Designing a minibinder against an alginate lyase family protein

The surface this binder covers is a largely hydrophobic stretch of helices, edged by loops and a few polar side chains. It belongs to an alginate lyase family protein from Burkholderiaceae, and the sequence shown may be a single domain.

Target: MAPWLERIAIATRNAEAINHLHNNLVYWAGLNLIAIGTATDNSDLINSGLLRVREGIRDIGPDGALAREVKRGDRALHYHTFALIPLVFAAELVQRRHIDLYRENDHAIDRLANLVINAVIDPASFEKITPIKQQLFPWTFQDELCWMEPYYAHVRAPRLPALIAPRRPFSEWRLGGNVTAAWGAELPGR

The starting binder has 63 residues, with two helices at the interface: MKKLREEIEENLKEAEKKLEKLMKRVDKGDDNSEDRDKEIFEILMALLKPAMELIAFEEKEEK

This is the structural model for those sequences.
């Protein structure tokens, strides 16, 4: 383990700033702590990150929606997609520690994932969540769906290959760039 | 691989500097900016990127 990774761990933990974040930014901060804790084999950082990610898991309602992101008006759909990214990647990272975040809060991550998948297939389906007409940003329906790569590798939901294949390669700079290369599974033959 | 680690290390040093400067301003009360949360988030994502790169690299080597 490189000494510079330990310095990152110290700097990240020292950020009282995480306590000021709200909404999906908290989930991303949680992923940050989990990722650094994973890279440095630091259980205290992983546990700190789990607190933030589990806040997100508890926030997912029975309909798959995040109430605080619904309040984002015409960007609510975008922020549901954006919030799902750190939750899925956190769930993937902690599996090696025998933590199954996918099971928590009655499979809440799956509910949010299904809400997003339904909106990708048919954006009008999101009208059940909010009557406010959503901005349909190109990146919401492209690289911000990068969570589908590790999600399919784990869940194998039959609707995902048709959504993943035409969008590859997925790129998300916060996650190291080429998500498909790092996290993608082989898709069914067709 | 040697270039990837050097790039990661350089990015981490820069992110660490930004975080230290930000926390000093917060401690002194010099930064009353309404954009503080955005700045915090951007610094955290700059730290996340190299951590995720290293994890992905190590997982491929294990296979």
């Amino acid at each position: 383990m490189a000494p510079w990774l330990e310095r990152i761990a110290i700097a990240t933990r020292n950020a009282e700033a995480i306590n000021h974040l709200h909404n999906n930014l908290v989930y991303w901060a949680g992923l940050n702590l989990i990722a650094i804790g994973t890279a440095t084999d630091n259980s205290d950082l992983i546990n700190s990150g789990l607190l933030r990610v589990r806040e997100g898991i508890r926030d997912i309602g029975p309909d798959g929606a995040l109430a605080r992101e619904v309040k984002r008006g015409d960007r609510a759909l975008h922020y549901h997609t954006f919030a799902l990214i750190p939750l899925v990647f956190a769930a993937e990272l902690v599996q090696r520690r025998h933590i199954d975040l996918y099971r928590e809060n009655d499979h809440a991550i799956d509910r949010l994932a299904n809400l997003v998948i339904n909106a990708v297939i048919d954006p009008a389906s999101f009208e059940k969540i909010t009557p406010i007409k959503q901005q349909l940003f190109p990146w919401t329906f492209q690289d911000e769906l990068c969570w589908m790569e590790p999600y399919y590798a784990h869940v194998r939901a039959p609707r995902l290959p048709a959504l993943i294949a035409p969008r590859r390669p997925f790129s998300e700079w916060r996650l190291g760039g080429n998500v498909t290369a790092a996290w993608g599974a082989e898709l069914p033959g067709r | 691989m040697k270039k990837l680690r050097e790039e990661i290390e350089e990015n981490l040093k820069e992110a660490e500097k930004k975080l230290e400067k930000l926390m000093k301003r917060v401690d002194k009360g010099d930064d009353n900016s309404e954009d503080r949360d955005k700045e915090i988030f951007e610094i955290l994502m700059a730290l996340l990127k190299p951590a995720m790169e290293l994890i992905a690299f190590e997982e491929k080597e294990e296979k």

Every structure here, and every gain, loss or tie, is computed rather than measured. Each step applies one or more replacements to the parent, meaning the best design so far.

1. Q: How would binding shift if the binder took on L12V, L19G and L44M? A: It would likely weaken, so the parent stays. On helix 1, Val12 keeps the target's Trp4 but loses the Ile8 that leucine also reaches, and Gly19 gives up the target's Ala11 and Ala15. On helix 2, Met44 still rests on the target's Ala29 and adds a backbone hydrogen bond to Asn32. Thinner packing along helix 1 may outweigh that gain.

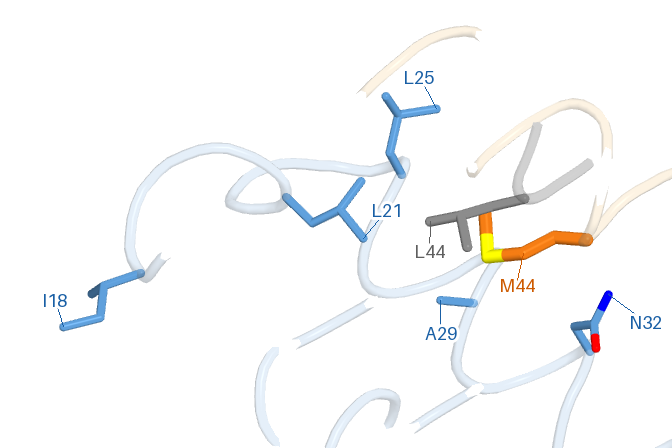
L44M near the target's Leu25, Ala29 and Asn32, with the old side chain gray, the new one orange and target residues blue. Throughout, dashed lines are the polar contacts of just the one model drawn; the discussion ignores those that don't recur across predictions.

2. Q: What do M45Q, I55F and K60W do to the strength of the complex? A: They are predicted to weaken it greatly, and are dropped. No reliable bound structure emerges. In the parent's helix 2, Met45 lies against the target's Trp28, Trp173 and Arg174, Ile55 meets Ala35, Thr38 and Leu93, and Lys60 only grazes the surface. Polar glutamine may suit the tryptophans poorly, or the new rings may crowd the interface.

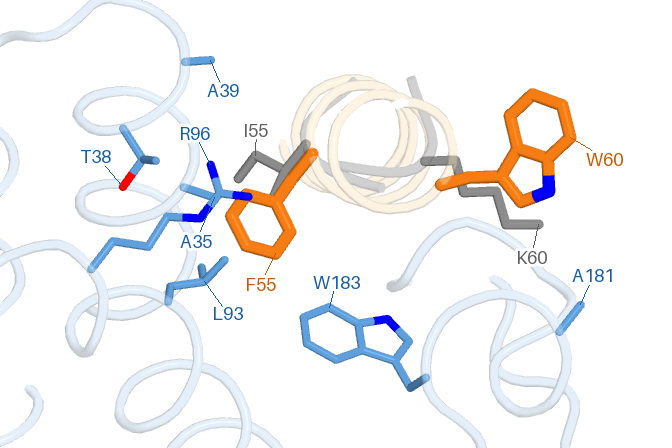
I55F and K60W with the target's Ala35, Thr38, Leu93 and Ala181.

3. Q: If the parent acquires E9P, which way would binding move? A: Downward, most likely, and the parent is kept. Pro9 touches the target's Trp4 just as glutamate does, but farther away the binder's Ile40 trades the target's Leu21 for Asn19, and its Met52 loses Trp183. Proline lacks the backbone hydrogen that a helix needs, so it may distort helix 1 and shift the fit.

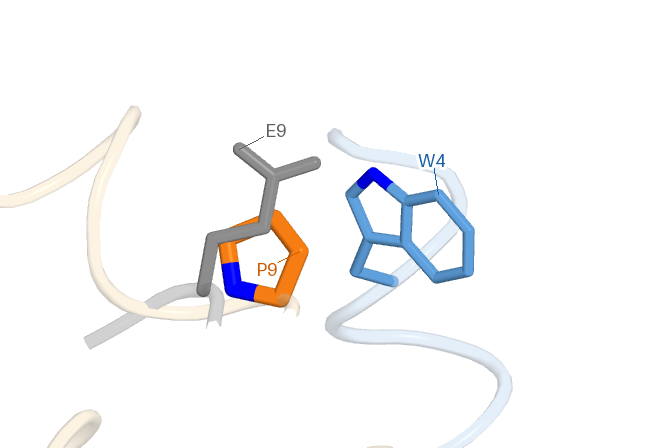
E9P beside the target's Trp4.

4. Q: How would binding respond to I8L, D37I and M52I? A: It would likely weaken sharply, and none is adopted. The parent's Ile8, on helix 1, leans on the target's Trp4. On helix 2, Asp37 skims the target's His20 and Leu21, while Met52 reaches Ala35, Leu175 and Trp183. The replacements alter side-chain branching and remove a charge, but with the binder's placement now uncertain, no single cause can be picked out.

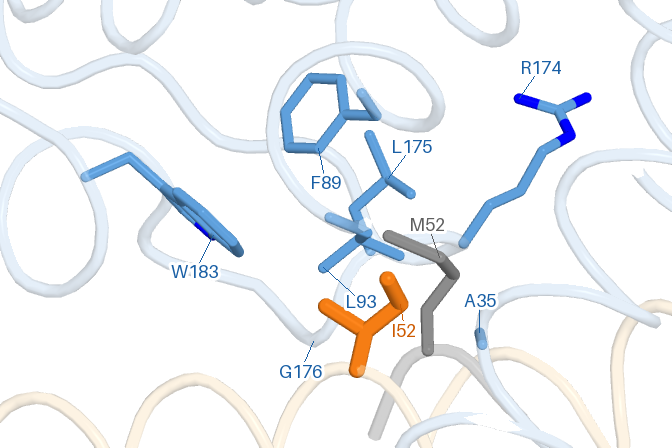
M52I among the target's Ala35, Leu175 and Trp183.

5. Q: What does L48A do to the complex? A: It weakens it severely in the prediction, so leucine stays. The binder's Leu48 sits midway along helix 2, nestled among the target's Trp28, Leu31, Asn32 and Arg174, with a backbone hydrogen bond to Asn32. With alanine there, no dependable binding arrangement is found. A lone methyl group probably leaves a central hollow unfilled.

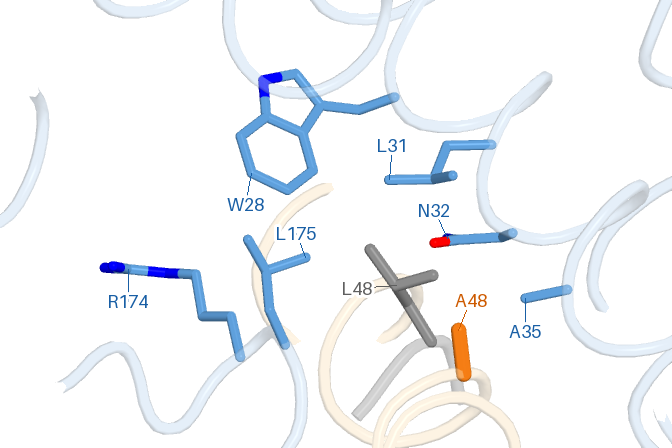
L48A amid the target's Trp28, Leu31, Asn32 and Arg174.

6. Q: Suppose the parent acquires E16A, L44I and M52I: where would binding go? A: Far downward, most likely, and the parent stands. Alanine cannot form the salt bridge that helix 1's Glu16 makes with the target's Arg7. Isoleucine puts a branch next to the helix 2 backbone at position 44, over the target's Ala29, and at 52, by Leu175 and Trp183. The modelled complex is too uncertain to show which change matters.

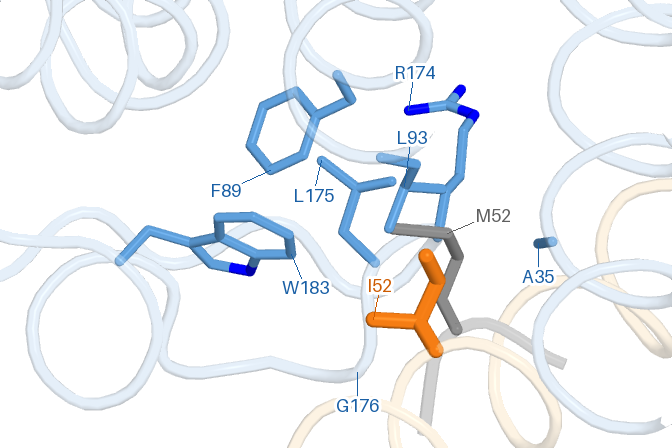
M52I with the target's Ala35, Leu175 and Trp183 nearby.

7. Q: How would binding shift if the binder took on L19R and E59A? A: It would probably weaken, so neither is kept. Arg19 on helix 1 still touches the target's Ala11 but loses Ala15, and those small nonpolar residues offer its charge no partner. Near the end of helix 2, Ala59 abandons the salt bridge and packing that glutamate has with the target's Arg96. Either loss could explain the decline.

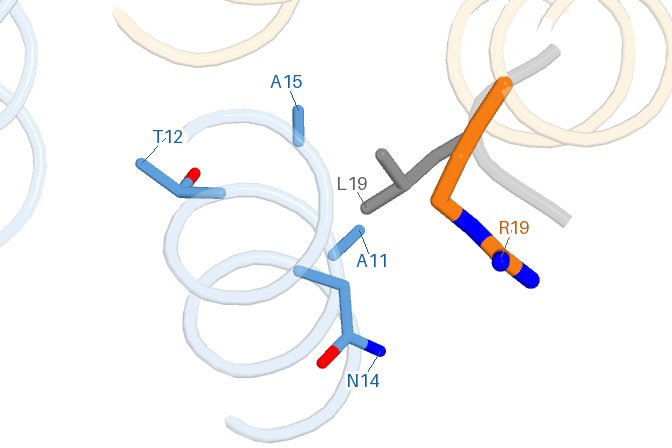
L19R near the target's Ala11 and Ala15.

8. Q: What does A51K do to the strength of the complex? A: It is expected to weaken it drastically, and alanine remains. Ala51 on helix 2 fits against the target's Ala35 and Ile36, whereas the lysine version cannot be placed with confidence. The helices probably approach too closely here for a long side chain, and burying a charge would add to the cost.

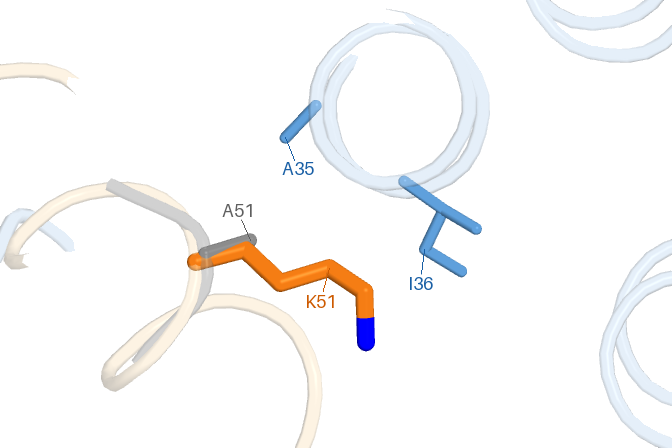
A51K facing the target's Ala35 and Ile36.

9. Q: If the parent acquires L12A, F41L and E53D, which way would binding move? A: Downward, most likely, leaving the parent in place. Ala12 on helix 1 keeps the target's Trp4 but loses Ile8. On helix 2, Leu41 holds the target's Leu25 and Phe82 but misses the Trp28 that phenylalanine reaches, and Asp53 draws back from Gly176. The binder's Leu48 also loses Asn32 and Arg174, suggesting that the smaller side chains together loosen the central fit.

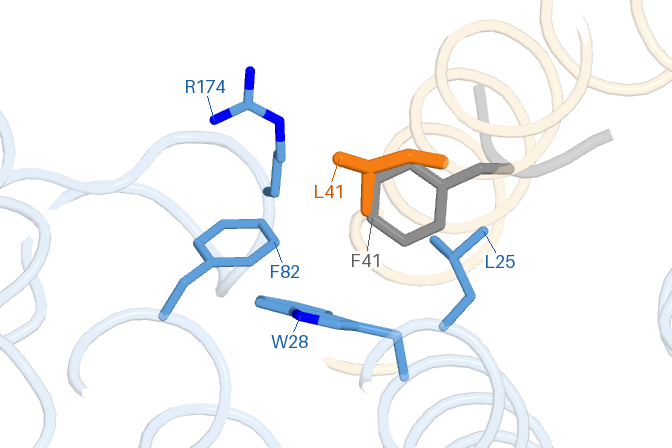
F41L with the target's Leu25, Trp28 and Phe82.

10. Q: How would binding change with I8Y and F41M? A: It would likely weaken, and both are set aside. Tyr8 on helix 1 still meets the target's Trp4, and Met41 on helix 2 keeps phenylalanine's partners, Leu25, Trp28 and Phe82. The binder's Ile40 loses the target's Leu21, but other contacts form, so the contacts give no clear explanation. A flexible methionine may simply fit less snugly than a flat ring.

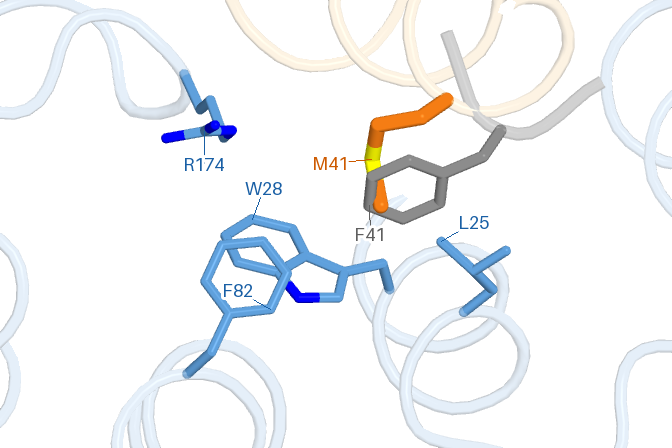
F41M beside the target's Leu25, Trp28 and Phe82.

11. Q: What does L48F do to the complex? A: It is predicted to weaken it greatly, so the parent is unchanged. Phenylalanine is hydrophobic like leucine, yet no trustworthy bound model results. Its rigid ring may be too large for the space among the target's Trp28, Leu31, Asn32 and Arg174. Taken with L48A, this suggests that the middle of helix 2 needs a particular size and shape.

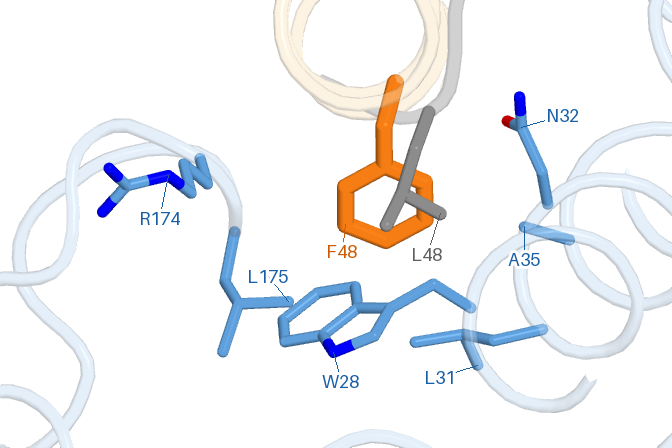
L48F among the target's Trp28, Leu31, Asn32 and Arg174.

12. Q: Were the parent to acquire L19A, D37E and A51G, where would binding go? A: Steeply downward, most likely, and all are discarded. The binder's position becomes unclear. Ala19 has less bulk to offer the target's Ala11 and Ala15, and Glu37 lengthens an acid at the edge by His20 and Leu21. Gly51 removes the methyl group facing the target's Ala35 and Ile36 and may destabilize helix 2, though its share is not isolated.

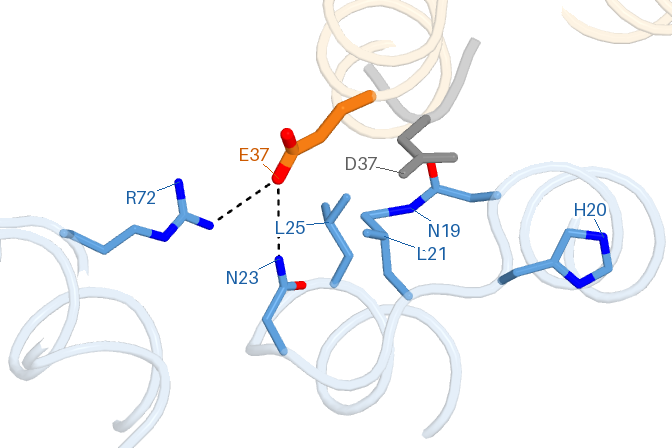
D37E near the target's Asn19, His20 and Leu21.

13. Q: How would binding shift if the binder took on L44E? A: It would probably strengthen, and this design becomes the parent. Glu44 on helix 2 keeps leucine's contact with the target's Ala29 and also rests against Asn32. Elsewhere the binder's Lys13 gains the target's Trp4 and its Val26 gains Ile18, while its Ile40 loses Leu21 and its Phe41 loses Phe82. The new acid lies near the target's Glu16, which should repel it, so the contacts only partly explain the result. The binder may be settling into a different fit.

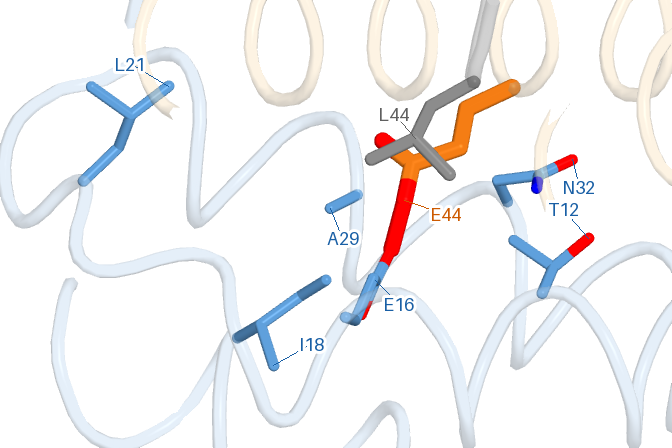
L44E with the target's Glu16, Ala29 and Asn32.

14. Q: What do A46I and L47T do to the strength of the complex? A: They are predicted to strengthen it, and both carry forward. Position 46 on helix 2 has no lasting target contact before or after. Next door, the parent's Leu47 lies on the target's Ile36, whereas Thr47 touches Leu5 and hydrogen-bonds to Asn32. On helix 1, Leu12 and Ala15 gain the target's Ile8, and the binder's Glu16 hydrogen-bonds to Trp4. Threonine's hydroxyl plausibly suits the asparagine, but Ile46 could also contribute indirectly.

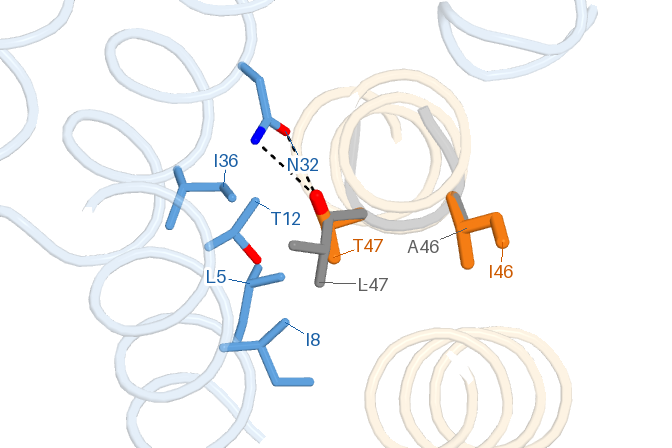
L47T and A46I with the target's Leu5, Asn32 and Ile36.

15. Q: If the parent acquires M52I and E58Q, which way would binding move? A: Probably nowhere; it stays about flat, and the parent is retained. On helix 2, the shorter Ile52 keeps the target's Leu175 but loses Trp183. Glu58 only brushes the target's Ala39, while Gln58 rests on it and hydrogen-bonds to its backbone. Gain and loss may cancel. Isoleucine at 52 is tolerated in this setting, which cautions against blaming it alone for steps 4 and 6.

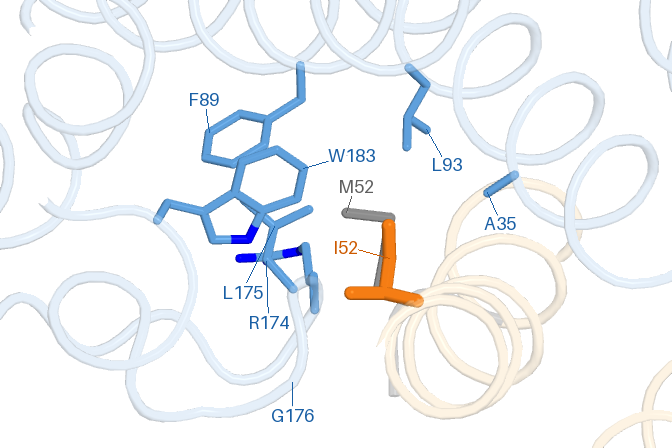
M52I beside the target's Leu175 and Trp183.

16. Q: How would binding shift if the binder took on D37I, I40L and E59D? A: It would likely strengthen, and all three helix 2 replacements are kept. Ile37 rests on the target's His20, giving up aspartate's hydrogen bond to Asn19 and contact with Leu21. Leu40 keeps the target's Glu16 and exchanges Asn19 for Ala15 and Leu21, while Asp59 preserves the Arg96 salt bridge. The binder's Glu34 and Arg36 gain hydrogen bonds to the target's His22 and Asn19, though its Glu44 loses Thr12 and Asn32. A better fit along this loop may be responsible, but D37I also appears in step 4, so any benefit from it seems to depend on context.

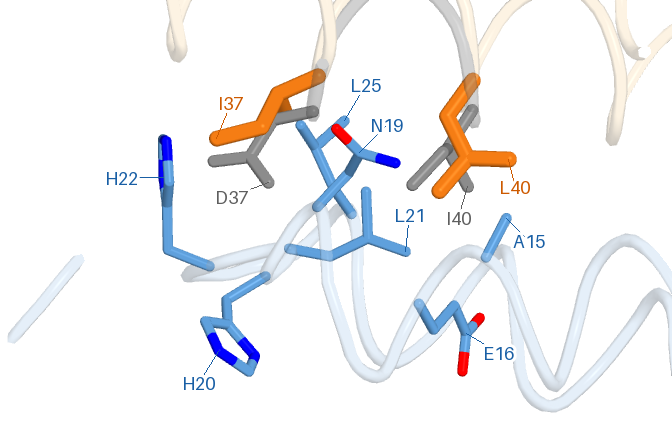
I40L and D37I with the target's Ala15, Asn19, His20 and Leu21.

The best design overall comes from step 16. It carries D37I, I40L, L44E, A46I, L47T and E59D, has a confidently modelled interface, and is predicted to bind far better than the start.

Final binder: MKKLREEIEENLKEAEKKLEKLMKRVDKGDDNSEDRIKELFEIEMITLKPAMELIAFEDKEEK

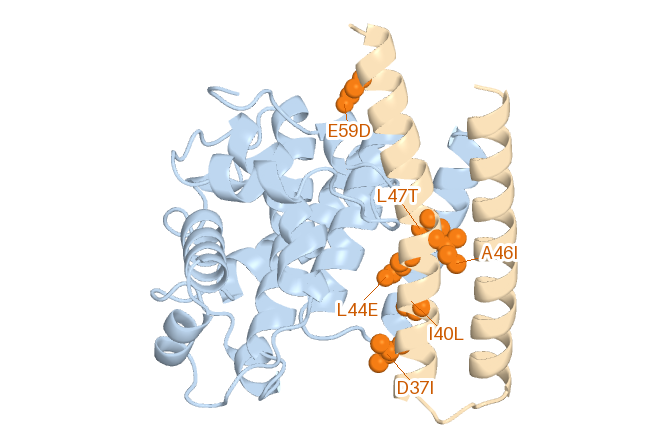
The final complex, with the target pale blue, the binder pale orange and side chains that differ from the start shown as orange spheres.

What does this target want from a binder? The predictions favor a closely fitted hydrophobic face on helix 2. The clearest preferences are leucine at 48, among the target's Trp28, Leu31, Asn32 and Arg174, and small alanine at 51, against Ala35 and Ile36. Evidence from combined replacements also supports keeping the binder's Phe41, Met45 and Ile55, a hydrophobic residue at 52, and Leu12 and Leu19 along the target's first helix.

Around that core, the predictions favor glutamate at 44, threonine at 47 as a partner for the target's Asn32, and an acid at 59 facing Arg96. Isoleucine at 37 and leucine at 40 are favored together beside the target's loop from Asn19 to His22. The predictions argue against shrinking or enlarging position 48, putting a long charged side chain at 51, or placing proline in helix 1, and more tentatively against trimming the leucines on that helix.